Nanobody variants against a short-chain enoyl-CoA hydratase

The target is a short-chain enoyl-CoA hydratase, or possibly one domain of it, and the binder is a nanobody (VHH). The site consists mostly of loops, with some helix and strand residues alongside, and it offers a mix of backbone groups, charged side chains and hydrophobic surface.

Target sequence: MEYNNLIVEKNEGICVIKINRPKSLNALNEEVLCELEWIFDDIKNDSSVKVVILTGEGKAFVAGADIVLMSKMTAGEGATFSAHGNRVFRKIELLNKPVIAAINGFAFGGGCELSMACDLRIASTKAKFGQPEVGLGIIPGHGGTQRLPRIIGVTKAKELIYTGDIIGAEEALSLGLLNKVVEPENLMDEAKTLASRIIKNSMIAVAYGKEVINRGMQVDMDTALSMESNFCGMCFSTKDQKEGMFAFVEKRKAHFIGE

Starting nanobody: EVQLVESGGGLVQPGGSLRLSCAASGFTFNRFDAIGWVRRAPGKGEELVARIALWVGDTSYADSVKGRFTISADISKNTAYLQMNSLRVEDTAVYYCAKGPYYGSDDVGGFDYWGQGTLVTVSS

In silico complex, binder last:
């Protein structure tokens, strides 16, 4: 699969996706959104991929969307662009494989939103975050109004969205937006190490865990716990559950196959 | 009408300094703008020598000017600057102020509006 705006590398269960428009600070446009849609559809069906790492080429992760293009949009076109990005970002969020954002630098607007569509976020000390859209007369249109308050709390999310202020990696970490902050030269190794730690486990159990967490947060506690019990029960019908528990009883290393 | 007006050019000896200014007229610099200085030496193409993305404060420089040139902007004065130190004969060129989106490319293609230019001559 050849991409104009992405560099894709699949190796040892890890798919690294690098957004490669560094001269535009990896700004999102329709082509990038289409290519993200295509690669995530490909990954969904690729059994050789267990974990995805999403990152940017150059000094930015993603520094927003194309303002010149948006300045010419009608209301209908703007809504359509927002809806397309939301569908693509939900595809990432609903993937039955973990997605790690390795945030190498600027993550602004759509870039901040894309990072929040991922399951986990590790950032370089050079990373910066912001939702600047109100300064352009619009709102965050790719899920920032919904994901940001759920991750860092409503009060701080409103402050960041209303002001468009930029925060650094350490503040983002303290707010719960990030799992870890590392030096830039260590970012990809740390992301790959985290991916490898996940891959050592039952990937079908990890997939169920991701689904139950994500869906459980959308319903009341009683419904969420019922769903958890059902998914937990389904684990007992997998080969991985038998392998994991038998390996423990037999005092040997488990060898999971994701089934 | 958007108008970018460069000033501060002139004749200077090698090793000298100049400060170029770029004043915006008919608009104010927006936090989402990038401002660049592009030069064209006689018989040569355009070279982006310095760029500043106002919102993030990010600057970048051509290798040929790193450590010698400094780009800055004062949004309250609607003006961007290029401080040129340790000037060399090779820096002789017409210098253009340019504006584009902060996420635009870090070459001349990232700019959608240009000033008229100011001549800098570095010679003994």
């Amino acid at each position: 699969m050849e991409y104009n705006n992405l560099i894709v590398e699949k190796n040892e269960g890890i798919c690294v996706i690098k957004i490669n428009r560094p001269k535009s600070l990896n700004a999102l446009n329709e082509e990038v959104l289409c290519e993200l849609e295509w690669i995530f559809d490909d990954i969904k069906n690729d059994s050789s991929v267990k974990v995805v790492i999403l990152t940017g080429e150059g000094k930015a992760f993603v520094a927003g969307a194309d303002i010149v293009l948006m300045s010419k949009m009608t209301a209908g076109e703007g809504a359509t662009f927002s809806a397309h990005g939301n569908r693509v970002f939900r595809k990432i969020e609903l993937l039955n494989k973990p997605v790690i954002a390795a945030i190498n630098g600027f993550a602004f607007g759509g870039g901040c939103e894309l990072s929040m569509a991922c399951d986990l976020r590790i950032a370089s000390t050079k990373a910066k975050f912001g939702q600047p859209e109100v300064g352009l007369g619009i709102i965050p249109g790719h899920g920032g109004t919904q994901r940001l308050p759920r991750i860092i709390g409503v009060t701080k999310a409103k402050e960041l969205i209303y002001t468009g202020d930029i925060i650094g990696a350490e503040e983002a970490l303290s707010l719960g937006l990030l799992n870890k902050v590392v030096e830039p030269e260590n970012l990809m190794d740390e992301a790959k190490t985290l991916a490898s730690r996940i891959i050592k486990n039952s990937m079908i159990a990890v997939a169920y865990g991701k689904e139950v967490i994500n869906r459980g947060m959308q319903v009341d506690m009683d419904t969420a716990l019922s769903m958890e019990s059902n998914f937990c029960g389904m684990c007992f019908s997998t080969k991985d559950q038998k392998e994991g528990m038998f390996a423990f009883v037999e005092k040997r290393k488990a060898h999971f196959i994701g089934e | 009408e958007v108008q970018l007006v460069e000033s501060g050019g002139g004749l200077v000896q090698p090793g000298g300094s100049l400060r170029l200014s770029c004043a915006a007229s008919g608009f104010t610099f927006n936090r989402f703008d990038a401002i660049g200085w592009v030069r064209r030496a006689p018989g040569k193409g355009e070279e982006l020598v310095a760029r500043i993305a106002l919102w993030v404060g990010d600057t970048s420089y051509a290798d040929s000017v790193k450590g010698r040139f400094t780009i800055s902007a004062d949004i309250s004065k609607n003006t961007a600057y290029l401080q040129m130190n340790s000037l060399r004969v090779e820096d002789t060129a017409v210098y253009y102020c340019a504006k584009g989106p902060y996420y635009g490319s870090d070459d001349v293609g990232g700019f959608d509006y240009w000033g008229q230019g100011t001549l800098v001559t570095v010679s003994s």

Numbering runs sequentially along each chain and follows no antibody scheme. All structures here are computer models, and every effect on binding is predicted from them rather than measured.

In the starting complex, the binder's F32 in CDR1 rests on target P132, G135 and L136. CDR2 covers target F106, F108 and I166 and reaches K59, while CDR3 meets target K23, A27 and the stretch from A63 to V68. Each variant is made from the best design so far, called the template, and is compared with it.

Variant 1 changes F to N at position 32 and is predicted to weaken binding. The phenyl ring lies against target P132, G135 and L136, and with asparagine there the nanobody cannot be placed reliably. A small polar amide is probably a poor substitute on such a nonpolar patch. The template keeps F32.

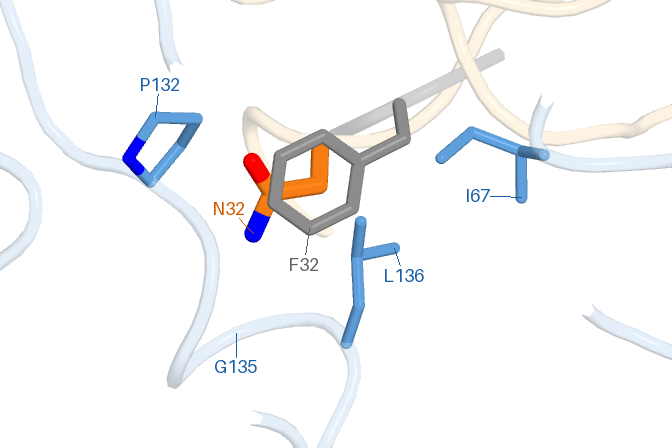
F to N at position 32 beside target P132, G135 and L136, with the old side chain in gray, the new one in orange and target residues in blue. Throughout, dashed lines are the polar contacts of just the one model drawn; the discussion ignores those that don't recur across predictions.

Variant 2 combines R to G at position 31 in CDR1 with D to E at position 58 in CDR2, and the pair is predicted to weaken binding. In the template, R31 only grazes target T163 and G164, while D58 forms a salt bridge with target K59 and touches F106. The variant has no dependable pose. Glycine may loosen the loop, or the longer acid may fit poorly, but the two effects cannot be separated. Neither edit is kept.

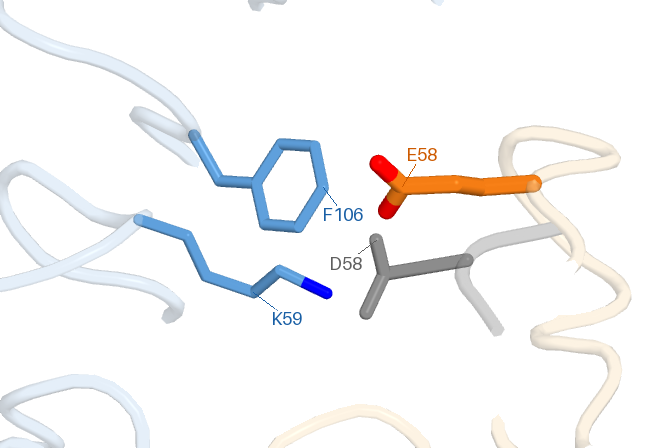
D to E at position 58, with target K59 and F106.

Variant 3 makes two CDR3 edits, P to M at position 101 and Y to K at position 103. Predicted binding weakens. P101 has no steady contact, but Y103 lies against target A27, D66 and I67 and hydrogen bonds to D66 and the backbone of I67 and V68. Losing that network is a plausible cause, though the new binding geometry is uncertain and removing proline could also matter. The template stands.

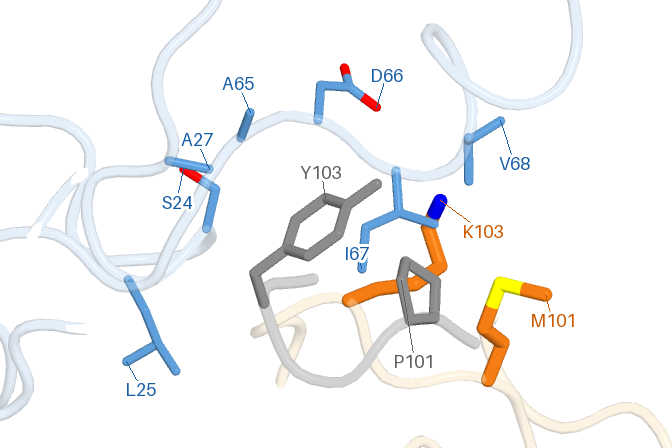
Y to K at position 103 and P to M at position 101, with target A27, D66, I67 and V68.

Variant 4, P to Y at position 101, is predicted to leave binding about the same. The tyrosine reaches target V68, and the binder's W55 gains a hydrogen bond to the backbone of target G164. These added contacts bring no clear benefit, so P101 stays.

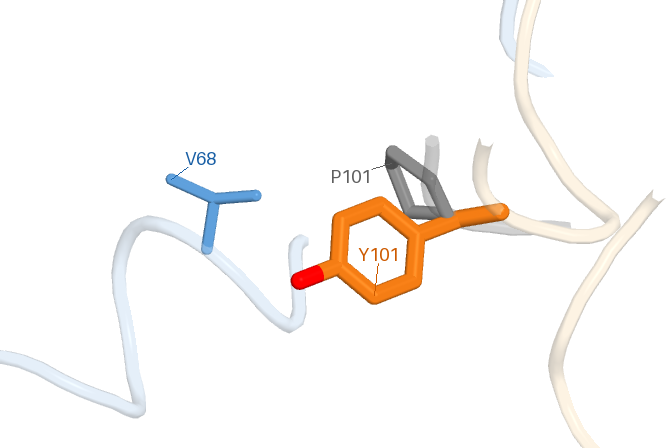
P to Y at position 101, next to target V68.

Variant 5 pairs D to G at position 58 with S to R at position 105 in CDR3. Together they are predicted to weaken binding, and both are dropped. Glycine cannot make the salt bridge to target K59. S105 shares a backbone hydrogen bond with target K23, so arginine there could bring two positive charges together. Either might hurt, and there is no trustworthy model of the complex to check against.

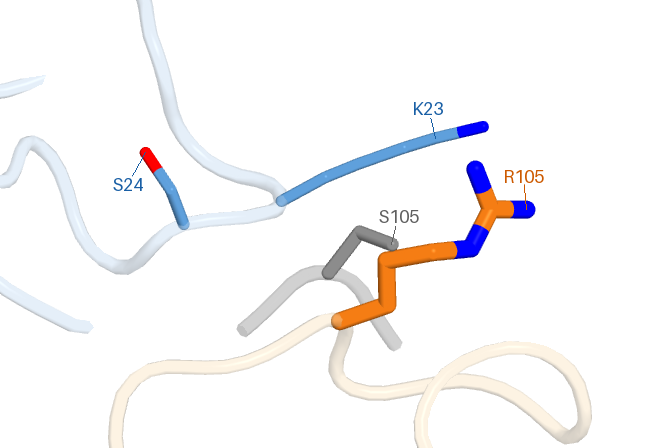
S to R at position 105, with target K23 and S24.

Variant 6 changes Y to R at position 103 alone, which is predicted to weaken binding. The tyrosine's packing and hydrogen bonds around target D66, I67 and V68 give way to an uncertain pose. Although D66 is acidic, a positive charge apparently does not make up for the fit of the tyrosine. The starting design remains the template.

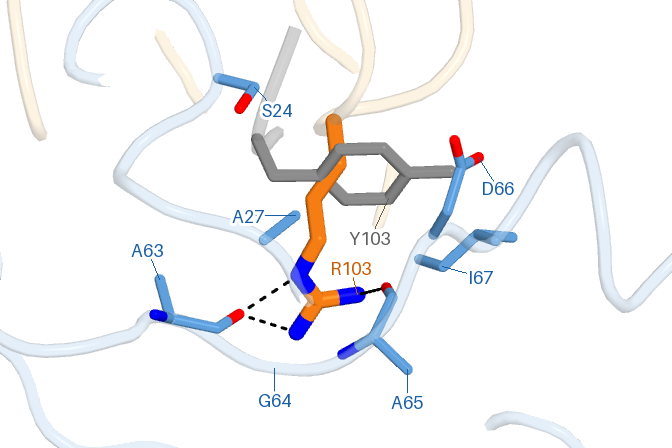
Y to R at position 103, with target S24, A27 and A63 through I67.

Variant 7 introduces A to I at position 53 in CDR2 and G to Y at position 104 in CDR3, and it is predicted to strengthen binding greatly. A53 has no steady contact, whereas isoleucine just reaches target L25 and F106. G104 only brushes target K23, whereas tyrosine rests on S24.

The loop's other contacts shift too. The binder's Y103 gains a backbone-to-backbone hydrogen bond with target L25, S105 loses its hold on target K23, and D107 trades its salt bridge with that lysine for simple packing. The larger side chains probably fill space left open before, though neither can be credited alone. Both enter the template.

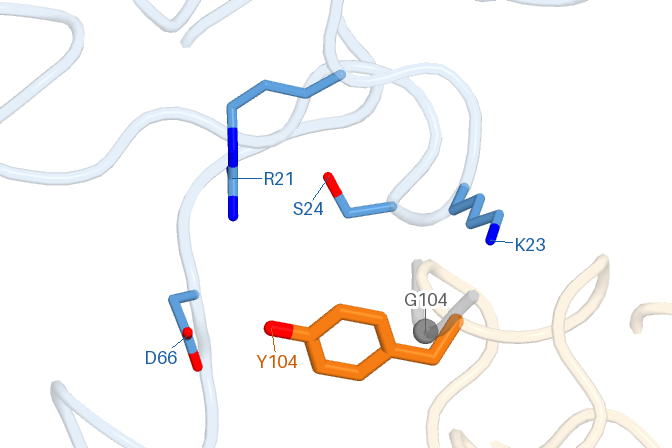
G to Y at position 104, with target R21, K23, S24 and D66.

Variant 8 changes I to F at position 53, and the prediction is weaker binding. The ring sits against target F106, but the light contact with target L25 disappears, as does the backbone bond between L25 and the binder's Y103. The bulkier residue may be nudging CDR3 out of place. I53 is retained.

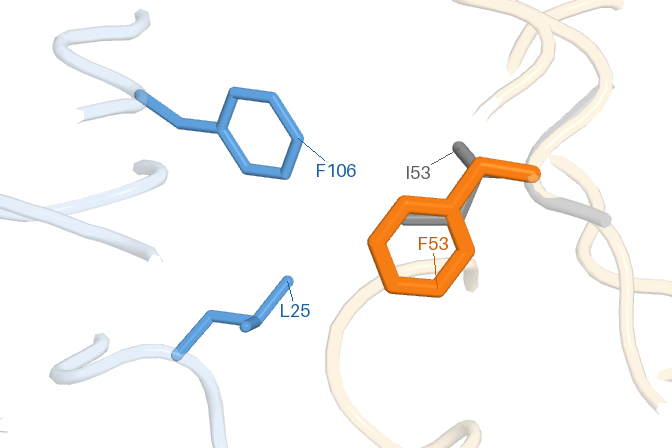
I to F at position 53, with target L25 and F106.

Variant 9 carries I to L at position 53 and Y to V at position 102 in CDR3. These edits are predicted to weaken binding sharply. Y102 contacts target A63 and I67 and hydrogen bonds to the A63 backbone, and valine has neither its reach nor its hydroxyl. That looks like the larger disruption, but the variant yields no convincing pose and leucine may contribute. The template is unchanged.

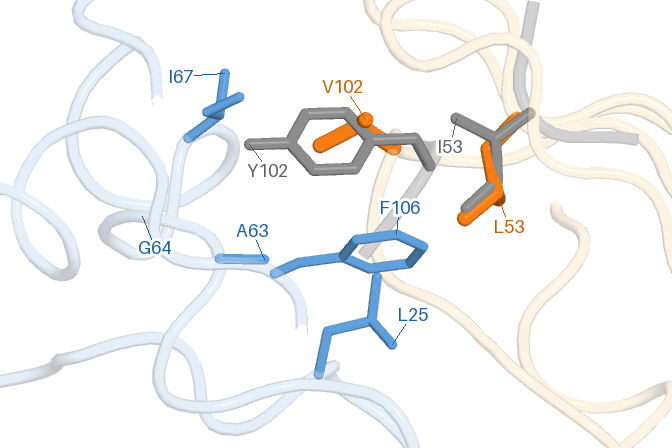
Y to V at position 102 and I to L at position 53, with target L25, A63, I67 and F106.

With F to I at position 32 and Y to W at position 104, variant 10 is predicted to weaken binding severely. The template has F32 on target P132, G135 and L136, and Y104 on target S24, while the variant has no well-defined placement. Branched isoleucine may cover the patch less well than a flat ring, and tryptophan may be too large for its spot. Neither edit goes forward.

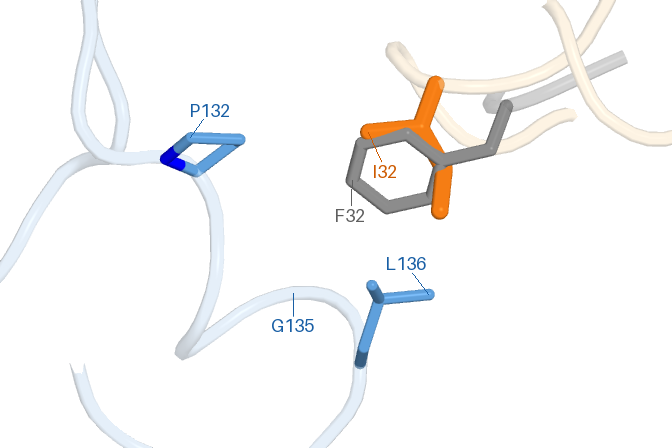
F to I at position 32, with target P132, G135 and L136.

Variant 11 changes Y to Q at position 103 and is predicted to strengthen binding by a wide margin. Glutamine keeps the backbone bond with target L25, the packing on A27 and I67, and the bond to the I67 backbone. It gives up tyrosine's bonds to target D66 and V68 and bonds to the backbone of A63 and A65 instead. Meanwhile the binder's Y104 takes over packing and hydrogen bonding at D66, and its P101 settles against V68.

An amide can both donate and accept hydrogen bonds, which probably suits this run of backbone groups, and its smaller size may give its neighbors room. Q103 joins the template.

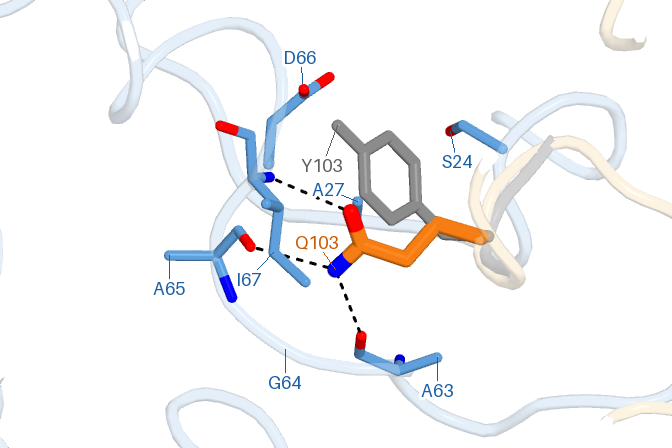
Y to Q at position 103, with target A27 and A63 through I67.

Variant 12 combines W to F at position 55 in CDR2 with D to Y at position 107 in CDR3. The pair is predicted to strengthen binding. F55 keeps tryptophan's contacts with target F108 and I166 but not P132, and Y107 lies against target K23 as the aspartate does. Nearby, the binder's V56 gains contact with target K128, and its Y102 with target F108. A smaller ring at 55 may let the loops sit closer, although the gain could come from either edit. Both are carried forward.

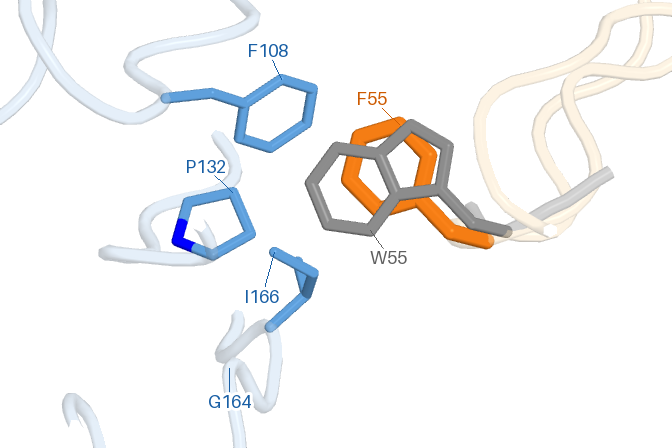
W to F at position 55, with target F108, P132, G164 and I166.

Variant 13, Q to I at position 103, is predicted to weaken binding. The backbone bond with target L25 survives and isoleucine touches D66, but a hydrocarbon side chain cannot hydrogen bond to A63, A65 or I67. The binder's Y102 also loses contact with target F108, and its Y104 loses a hydrogen bond to target R21. This suggests that the position needs polar groups as well as shape, and Q103 stays.

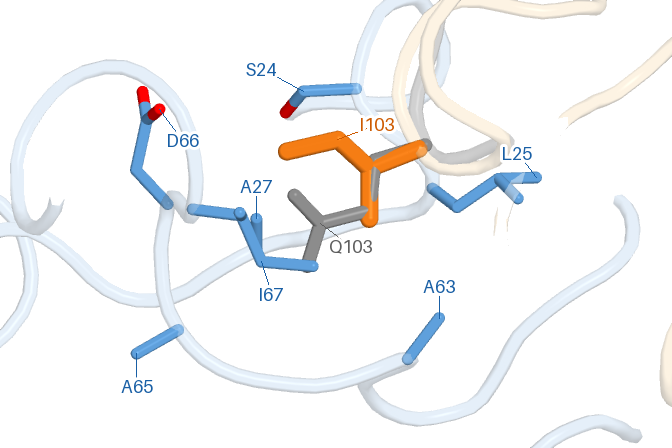
Q to I at position 103, with target L25, A63, A65, D66 and I67.

Variant 14 changes D to L at position 58, and modelled binding weakens. Both side chains touch target F106, and D58 no longer has a steady salt bridge with target K59 in this template. The visible loss is at the binder's V56, which comes away from target F108 and K128. Leucine may shift CDR2, or the negative charge may still help near K59. D58 is kept.

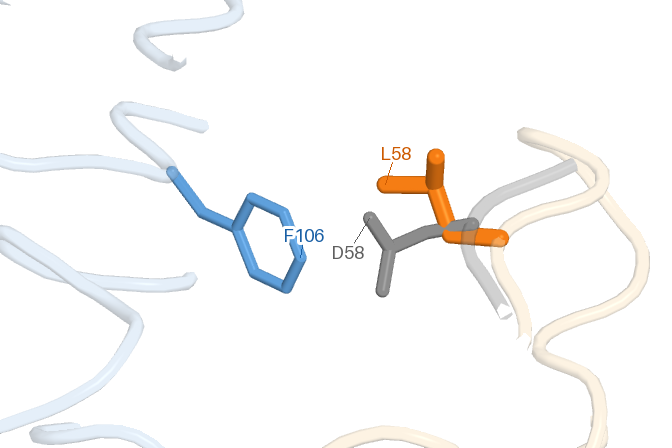
D to L at position 58, next to target F106.

Variant 15 makes the edits F to L at position 55 and D to L at position 106 in CDR3. Predicted binding is essentially unchanged. L55 holds target F108 and I166 and adds P132, while L106 rests on target L25, which the aspartate only skims. The binder's Y102 gains packing on target A63, but its V56 loses target K128. The gains and losses may cancel, and the template stays as it is.

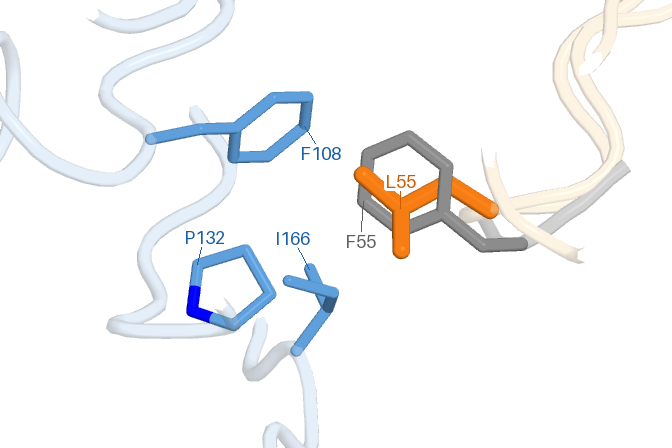
F to L at position 55, with target F108, P132 and I166.

Variant 16 changes Q to R at position 103, an edit predicted to weaken binding greatly. The residue still bonds to the backbone of target L25, A63 and A65, but it loses the I67 hydrogen bond and the A27 contact. The binder's Y102 exchanges target I67 for L25, and its Y104 loses hydrogen bonds to target R21 and D66. The long, charged side chain seems to fit only at its neighbors' expense, so it is not adopted.

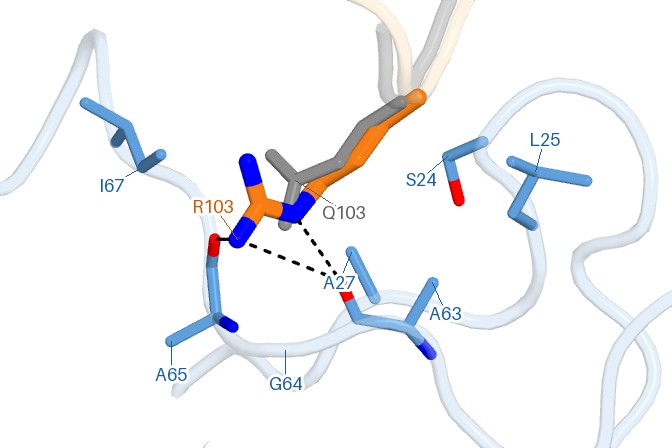
Q to R at position 103, with target L25, A27, A63, A65 and I67.

The best design overall is variant 12, which is predicted to bind far more strongly than the start. It carries A to I at position 53, W to F at position 55, Y to Q at position 103, G to Y at position 104 and D to Y at position 107.

Final nanobody: EVQLVESGGGLVQPGGSLRLSCAASGFTFNRFDAIGWVRRAPGKGEELVARIILFVGDTSYADSVKGRFTISADISKNTAYLQMNSLRVEDTAVYYCAKGPYQYSDYVGGFDYWGQGTLVTVSS

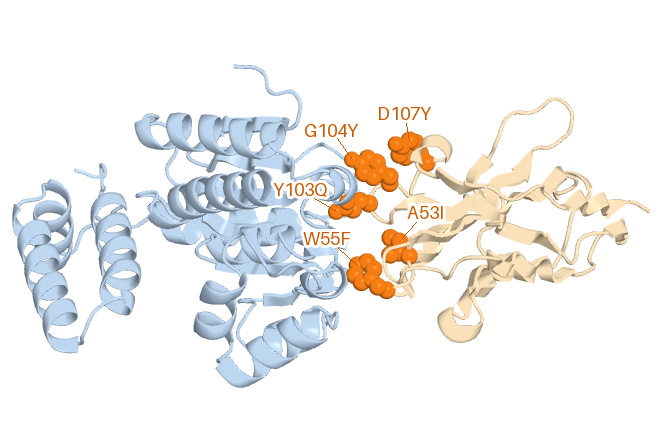
The whole final complex, with the target in pale blue, the binder in pale orange and side chains that differ from the start as orange spheres.

Against this target, the predictions favor a CDR3 that hydrogen bonds to the target's backbone. The clearest preference is glutamine at binder position 103, reaching target A63, A65 and I67. In the best design it is flanked by tyrosines, with Y102 bonding to target A63 and Y104 to target R21 and D66, while Y107 lies on target K23. The evidence for those three tyrosines comes only from paired edits.

Elsewhere, the predictions favor hydrophobic side chains of suitable size: F32 on target P132, G135 and L136, isoleucine over phenylalanine at 53 beside target F106, and phenylalanine or possibly leucine at 55 on target F108 and I166. Position 58 fares best as aspartate, despite touching an aromatic ring. The predictions argue against asparagine at 32, leucine at 58, isoleucine or a positive charge at 103, and edits that gain a local contact while costing neighboring residues their hydrogen bonds.